Side-chain substitutions in a minibinder against HypA

The starting design is a 66-residue minibinder modelled against the hydrogenase maturation factor HypA from an unclassified Nitrospinota bacterium.

Target sequence: MHELSIVQNILEIAESEARKNNAAKIIKVWLKIGEMSGVVADSITFCFEALKSNTIARDAELLIDHVPLTGRCKNCGNNFQISNYIFKCNTCNNTDIEIISGRELFVDELEVE

Starting binder sequence: NRIRIRIARRFFGRAIEAAFDDRATERRARRRLRRIRASVRAAGDDPELLAKVEFLLEDLDRYLAQ

In silico complex, binder last:
């Protein structure tokens, strides 16, 4: 139930932040999901649609920003997008690659009223 | 009347990661889904939502019984 727990936490955080701002309703939730985050975006959306009912998020739109998997070569310093999980520098062919992005999973922003 | 709230990444990101896969969160989700199921059954006007909620509850009840 990985995605269900994630969405429950997302909604609790969003609801808490909205209430701190004296909002009556959540309109939009922006979520960042990395390519290598371990979650399936369609499953997140499915759970969100089910769990948002009867809450201040009942009419909220979930907006998912997909973050690509990128790395930096520790040998030559080149920054590049990692394709097909091939951890090899596209300049010098070295395999000592530091992951810079693609592991993200967080709520970025809310719109409330 | 609409405002945008930027969430503090350093606190929020770590909190999400730490809390994503625990049974306390799953039990809260189950309680929430049970309330939604009762409301949707009483209203009787959204069979798609009811099907989603029942599917999620079946999986969640099985997982939590372990």
């Amino acid at each position: 139930m990985h995605e269900l727990s994630i969405v429950q936490n997302i909604l609790e955080i969003a609801e808490s932040e909205a209430r701190k701002n004296n909002a009556a309703k959540i309109i939009k939730v922006w979520l960042k999901i990395g390519e290598m985050s371990g979650v399936v975006a369609d499953s997140i959306t499915f759970c969100f649609e089910a769990l948002k009912s009867n809450t201040i998020a009942r009419d909220a739109e979930l907006l998912i920003d997909h973050v690509p998997l990128t790395g930096r070569c520790k040998n030559c310093g080149n920054n590049f997008q990692i394709s097909n999980y091939i951890f090899k520098c596209n300049t010098c062919n070295n395999t000592d690659i530091e992951i810079i992005s693609g592991r993200e999973l967080f709520v970025d922003e809310l719109e409330v009223e | 009347n609409r405002i945008r709230i930027r969430i503090a990444r350093r606190f929020f990101g770590r909190a999400i990661e730490a809390a994503f896969d625990d049974r306390a969160t799953e039990r809260r989700a189950r309680r929430r889904l049970r309330r939604i199921r009762a409301s949707v059954r009483a209203a009787g006007d959204d069979p798609e939502l009811l099907a989603k909620v029942e599917f999620l509850l079946e999986d969640l009840d099985r997982y939590l019984a372990q």

The binder's N-terminal strand pairs with a target strand, with backbone hydrogen bonds from binder I3, I5 and I7 to target V112, L110 and D108. Its first helix rests on target F106, while its second and third cover a helical face that includes target M1, L4, F46 and L51. All structures and binding effects here come from evaluating computed models, not from measurement. Each variant is built on, and compared with, the incumbent, the best design up to that point. Substitutions always refer to the binder.

Variant 1. I7V with L33I is expected to weaken the complex greatly. In the incumbent, binder I7, just past the strand, contacts target E17, V107, D108 and L110, and binder L33 in helix 2 lies against target L4 and L51. The variant cannot be placed reliably, so its contacts are unknown. Both substitutions alter hydrophobic shape, but their effects cannot be separated here, and neither is kept.

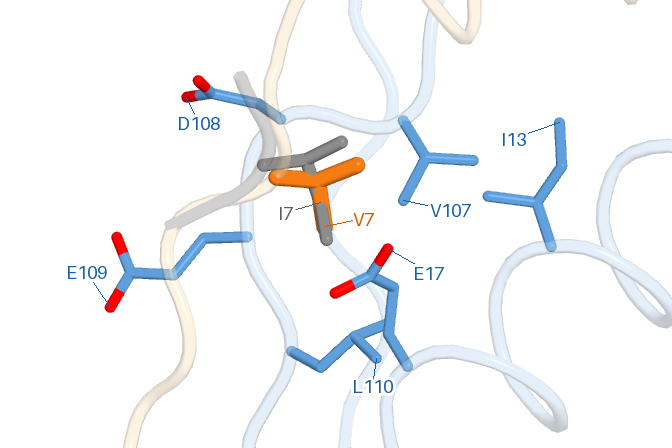
I7V near target V107, D108 and L110, with the old side chain in gray, the new one in orange and target residues in blue. Only one of the repeated predictions is pictured each time, with dashes for its possible hydrogen bonds; the text follows the consensus of the predictions, so the two can differ.

Variant 2. Given S39A and K52R, the variant is expected to roughly equal the incumbent. In helix 2, alanine gives up the serine's hydrogen bond to target N54. In helix 3, the longer arginine keeps the lysine's contact with target F46 and also reaches E49 and A50. The changes may offset each other or both be minor, and the incumbent stays.

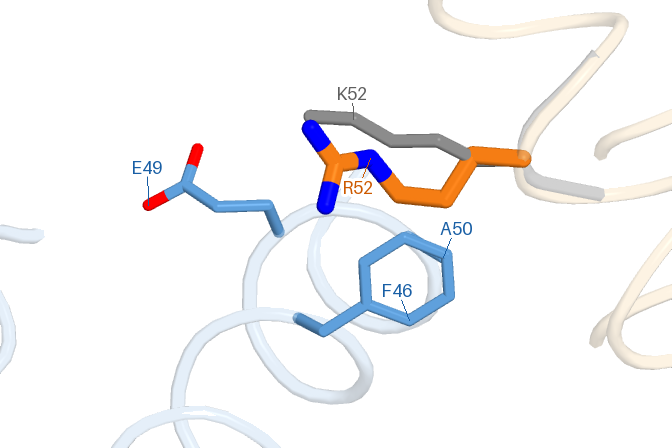
K52R beside target F46, E49 and A50.

Variant 3. Predicted binding after F12N and L60I is about unchanged. Neither phenylalanine nor asparagine at position 12, in helix 1, holds a steady target contact. Isoleucine at 60, in helix 3, meets target M1 and L4 as leucine does, suggesting that either isomer suits this greasy patch. The pair is not adopted.

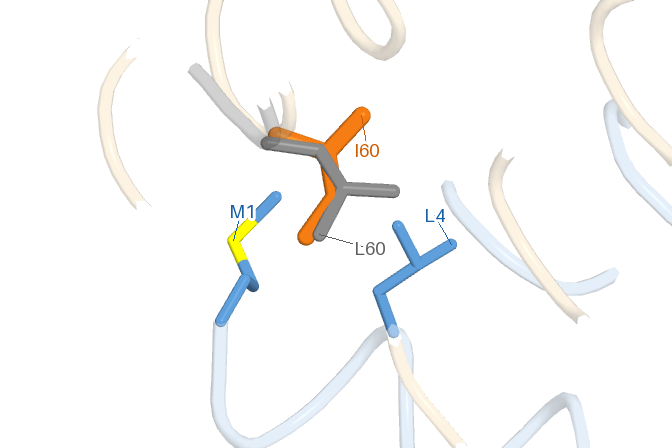
L60I beside target M1 and L4.

Variant 4. Introduced into the incumbent, R4L and Y63L produce no net change in predicted binding. On the strand, leucine keeps contact with target E111 but loses the arginine's contact with W30 and salt bridge to E109. In helix 3, L63 only grazes target M1, which the tyrosine lies against. The lost contacts appear dispensable, but the incumbent stands.

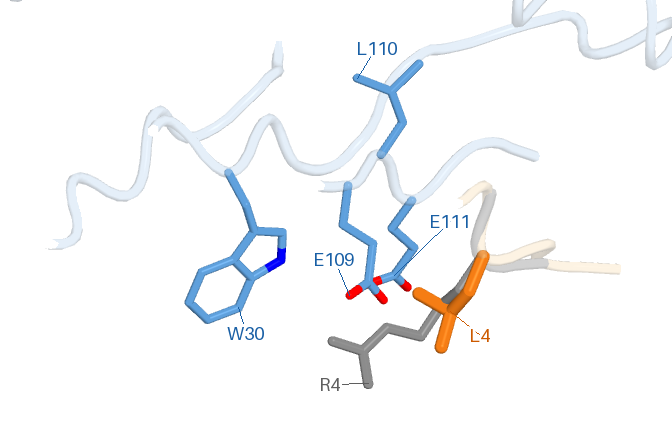
R4L among target W30, E109 and E111.

Variant 5. The I3F, R6L variant is predicted to be about as able to bind as the incumbent. Binder F3 retains the isoleucine's contacts with target N21 and V112, including the backbone hydrogen bond, while L6 settles against target E109, which the arginine only brushes. Strand pairing uses main-chain atoms, which may explain the tolerance. Neither substitution is retained.

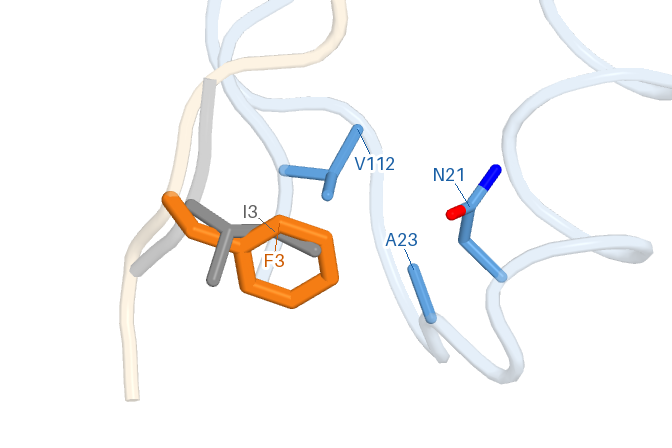
I3F near target N21, A23 and V112.

Variant 6. I16L with E26M gives a predicted gain in affinity. In helix 1, leucine exchanges the isoleucine's contact with target F106 for glancing ones with I6, N9, I10 and L105. In helix 2, the glutamate only skims target M1 and S5, whereas methionine fits against M1, L4 and S5. A flexible nonpolar chain plausibly suits this patch better than a carboxylate, although neither substitution is tested alone. This variant becomes the incumbent.

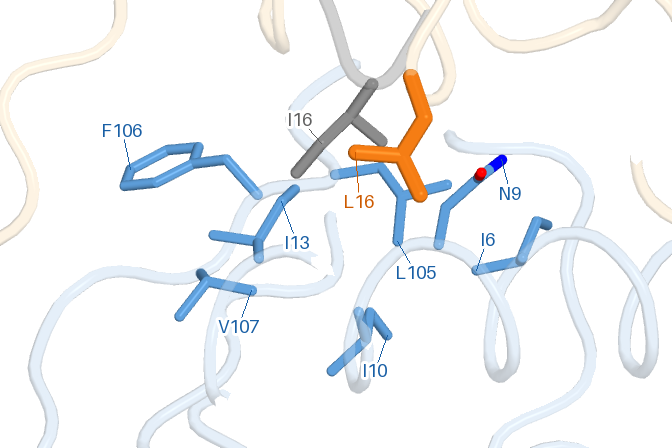
I16L amid target I6, N9, I10, L105 and F106.

Variant 7. F12Y with R28D is expected to weaken the complex substantially. Binder F12 now rests on target F106, and tyrosine keeps that contact while adding E104. In helix 2, aspartate replaces the arginine's salt bridge to target E12 with a close approach of like charges. That repulsion is the likelier cause, though the tyrosine is not excluded. Both are discarded.

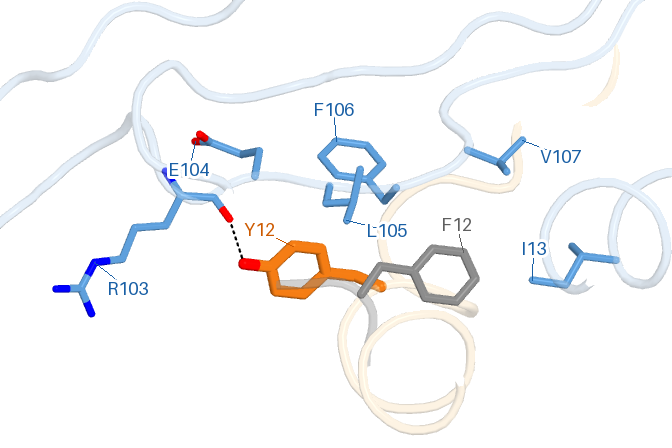
F12Y near target E104 and F106.

Variant 8. Given I7T and I36F, the variant is expected to fall short of the incumbent. Threonine hydrogen-bonds to the backbone of target V107 and D108 but loses the isoleucine's nonpolar contacts, including L110. In helix 2, F36 meets target A50 instead of L51 and S53, and nearby binder R32 loses its contact with target L11 and its hydrogen bond to the L51 backbone. Polarity at 7, bulk at 36 or both may be responsible, and the pair is dropped.

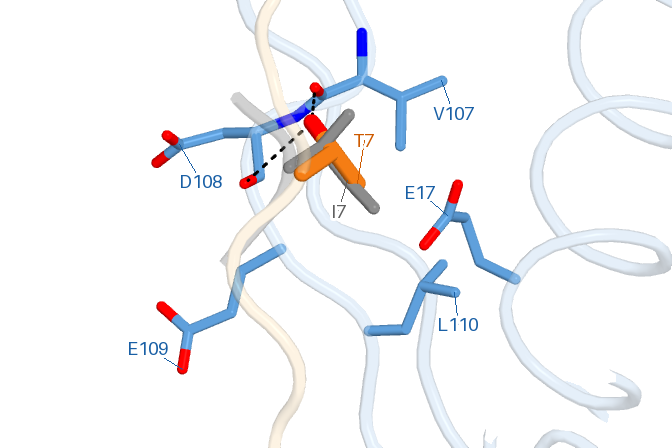
I7T beside target V107, D108 and L110.

Variant 9. After L16G and K52I, predicted binding is much the same. Glycine abandons the leucine's light contacts with target I6, N9, I10 and L105, while isoleucine at 52 still touches target F46. Binder R9 gains a salt bridge to target E17, and binder F55 leaves F46. The side chain at 16 seems to contribute little here, unless rearrangement compensates. The incumbent is unchanged.

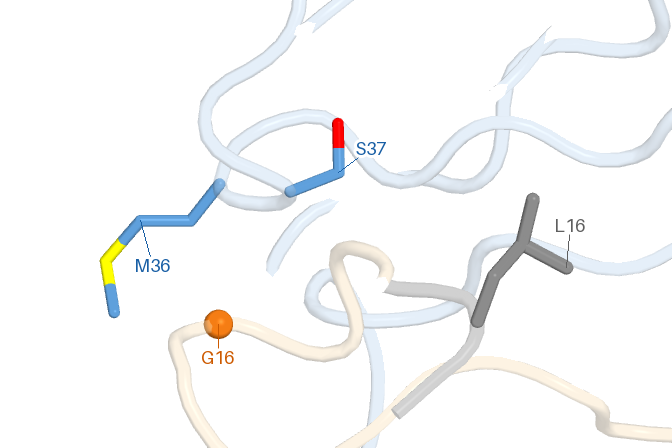
L16G with target M36 and S37, the old binder overlaid on the new pose.

Variant 10. Introduced together, L60Y and Y63H produce a large predicted loss in binding. In the incumbent, these helix 3 residues cover target M1, with L60 also reaching L4. No dependable pose emerges for the variant. Since I60 and L63 were tolerated earlier, crowding by tyrosine or the polarity of histidine are possible explanations. Neither is carried forward.

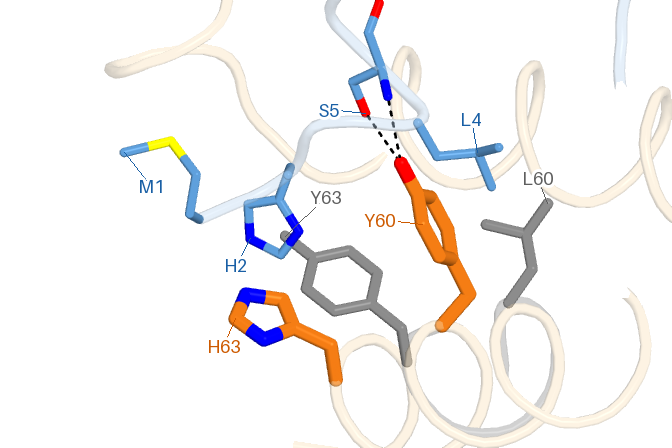
L60Y and Y63H near target M1, H2, L4 and S5.

Variant 11. The R9A, F20K variant is predicted to bind about as well as the incumbent. In helix 1, alanine removes a marginal contact with target D108. In the following loop, lysine only skirts target H2 and S5, whereas phenylalanine sits against H2 and I6. The contacts do not explain why losing the ring costs so little. The incumbent remains.

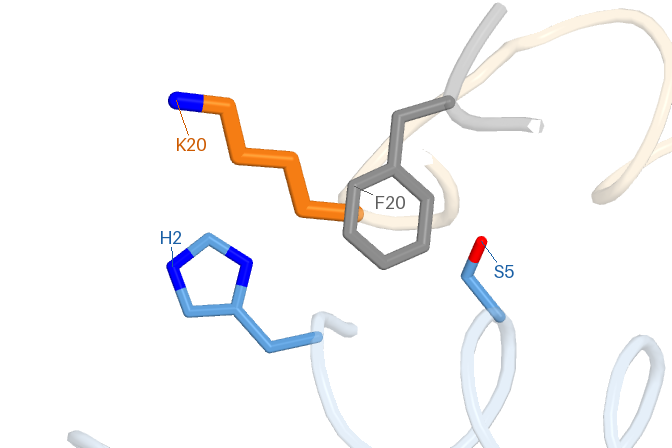
F20K near target H2 and S5, the old binder overlaid on the new pose.

Variant 12. R4I with L49S leaves predicted affinity near parity. Isoleucine lies against target E109 and E111, without the arginine's salt bridge or W30 contact, and serine in helix 3 largely withdraws from target S53. As in variant 4, the positive charge at binder position 4 appears optional. The pair is set aside.

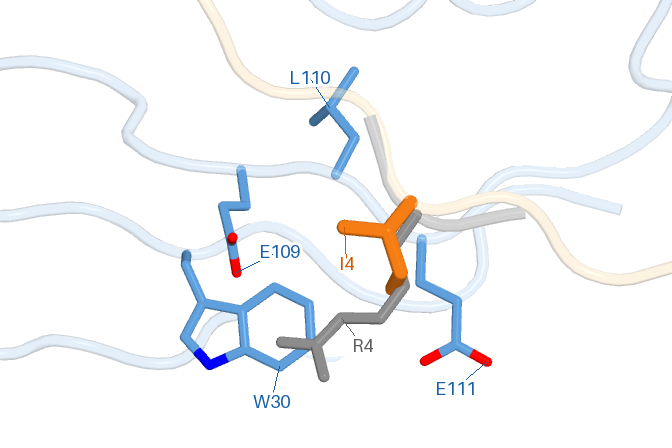
R4I among target W30, E109 and E111.

Variant 13. S39A with D59Y is expected to strengthen the complex. Alanine rests against target N54 in place of the serine's hydrogen bond. In helix 3, the aspartate contacts only target M1, whereas tyrosine covers M1 and L4 and hydrogen-bonds to the M1 backbone. Binder L56 also gains M1 and L4, while binder M26 and Y63 lose M1. Because S39A brought no gain in variant 2, the tyrosine is the likelier contributor, though it is not isolated. Both substitutions enter the incumbent.

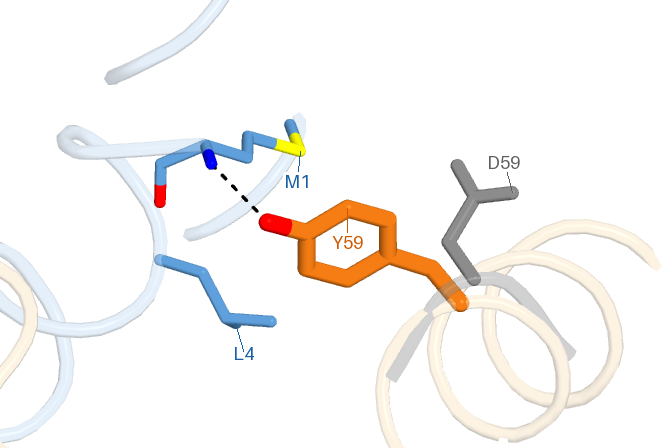
D59Y beside target M1 and L4.

Variant 14. Given I36K and Y59M, the variant is expected to fall far below the incumbent. Binder I36 lies against target L51 and S53, and binder Y59 against M1 and L4; once they are replaced, the complex cannot be modelled with confidence. Lysine puts a charge at a partly nonpolar site, and methionine lacks the tyrosine's ring and hydroxyl. Either could matter, and neither is kept.

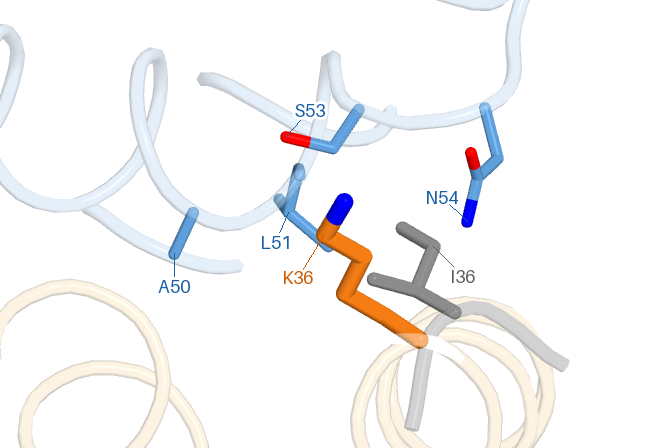
I36K near target A50, L51, S53 and N54.

Variant 15. With I7V and F12S, predicted binding improves. Valine loses target E17 but keeps V107, L110 and the backbone hydrogen bond to D108. Binder F12, which by now touches target I13, gives way to a serine that contacts target V107 and hydrogen-bonds to its backbone. The small side chain may let helix 1 seat more closely, and binder L16, F20 and D21 all gain contacts. Valine's acceptability here points to L33I, or the combination, as the problem in variant 1, although the background differs. This variant becomes the incumbent.

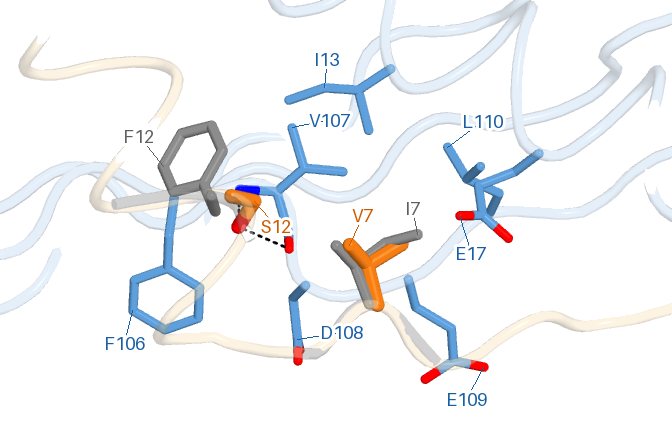
I7V and F12S near target I13, V107, D108 and L110.

Variant 16. Introduced into the incumbent, R4G and A29P produce a large predicted loss. Glycine sheds the arginine's interactions with target W30, E109 and E111, only faintly touching E109 and L110. Proline keeps the alanine's contact with target Q8 and adds L4, while binder L16 loses target I6, N9 and I10. Leucine and isoleucine were tolerated at 4, so backbone effects are plausible: glycine can loosen a strand, and proline can distort helix 2. The incumbent is retained.

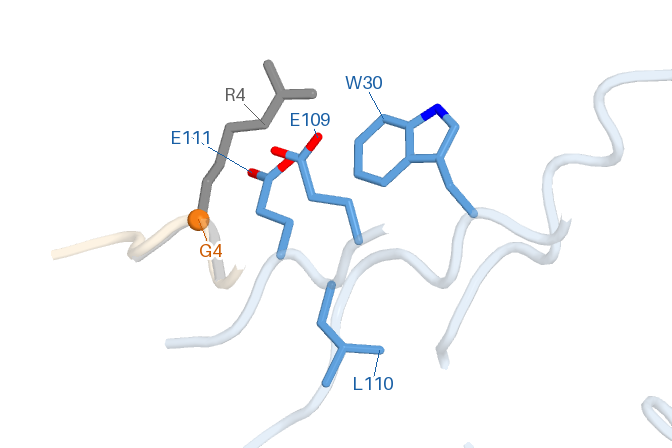
R4G near target W30, E109, L110 and E111.

The best design overall is variant 15, which carries I7V, F12S, I16L, E26M, S39A and D59Y. It has a confidently modelled interface and is predicted to bind far better than the starting design.

Final binder sequence: NRIRIRVARRFSGRALEAAFDDRATMRRARRRLRRIRAAVRAAGDDPELLAKVEFLLEYLDRYLAQ

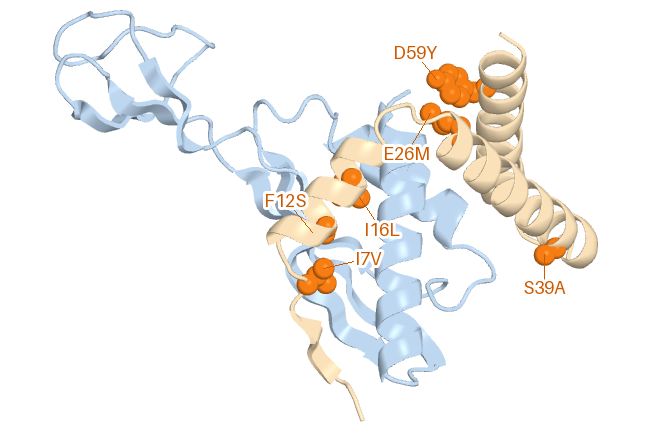
The final complex, with the target in pale blue, the binder in pale orange and side chains that differ from the start as orange spheres.

The predictions favor a binder that pairs with the target strand from D108 to V112, with valine or isoleucine at binder position 7 and a small hydrogen-bonding serine at 12 beside target V107. Around target M1 and L4, they favor methionine at binder position 26, tyrosine at 59 and leucine or isoleucine at 60. Binder L33 and I36 supply aliphatic cover for target L51, and binder R28 and R32 complement the acidic target residues E12 and E15. Binder positions 3, 4, 6, 9, 16, 20, 49 and 52 tolerate at least some change.

Because substitutions come in pairs, the cautions are inferences. The predictions disfavor negative charge facing target E12, threonine at binder position 7, isoleucine at 33, an aromatic or charged residue at 36, methionine at 59, tyrosine at 60 with histidine at 63, and glycine in the strand with proline in helix 2.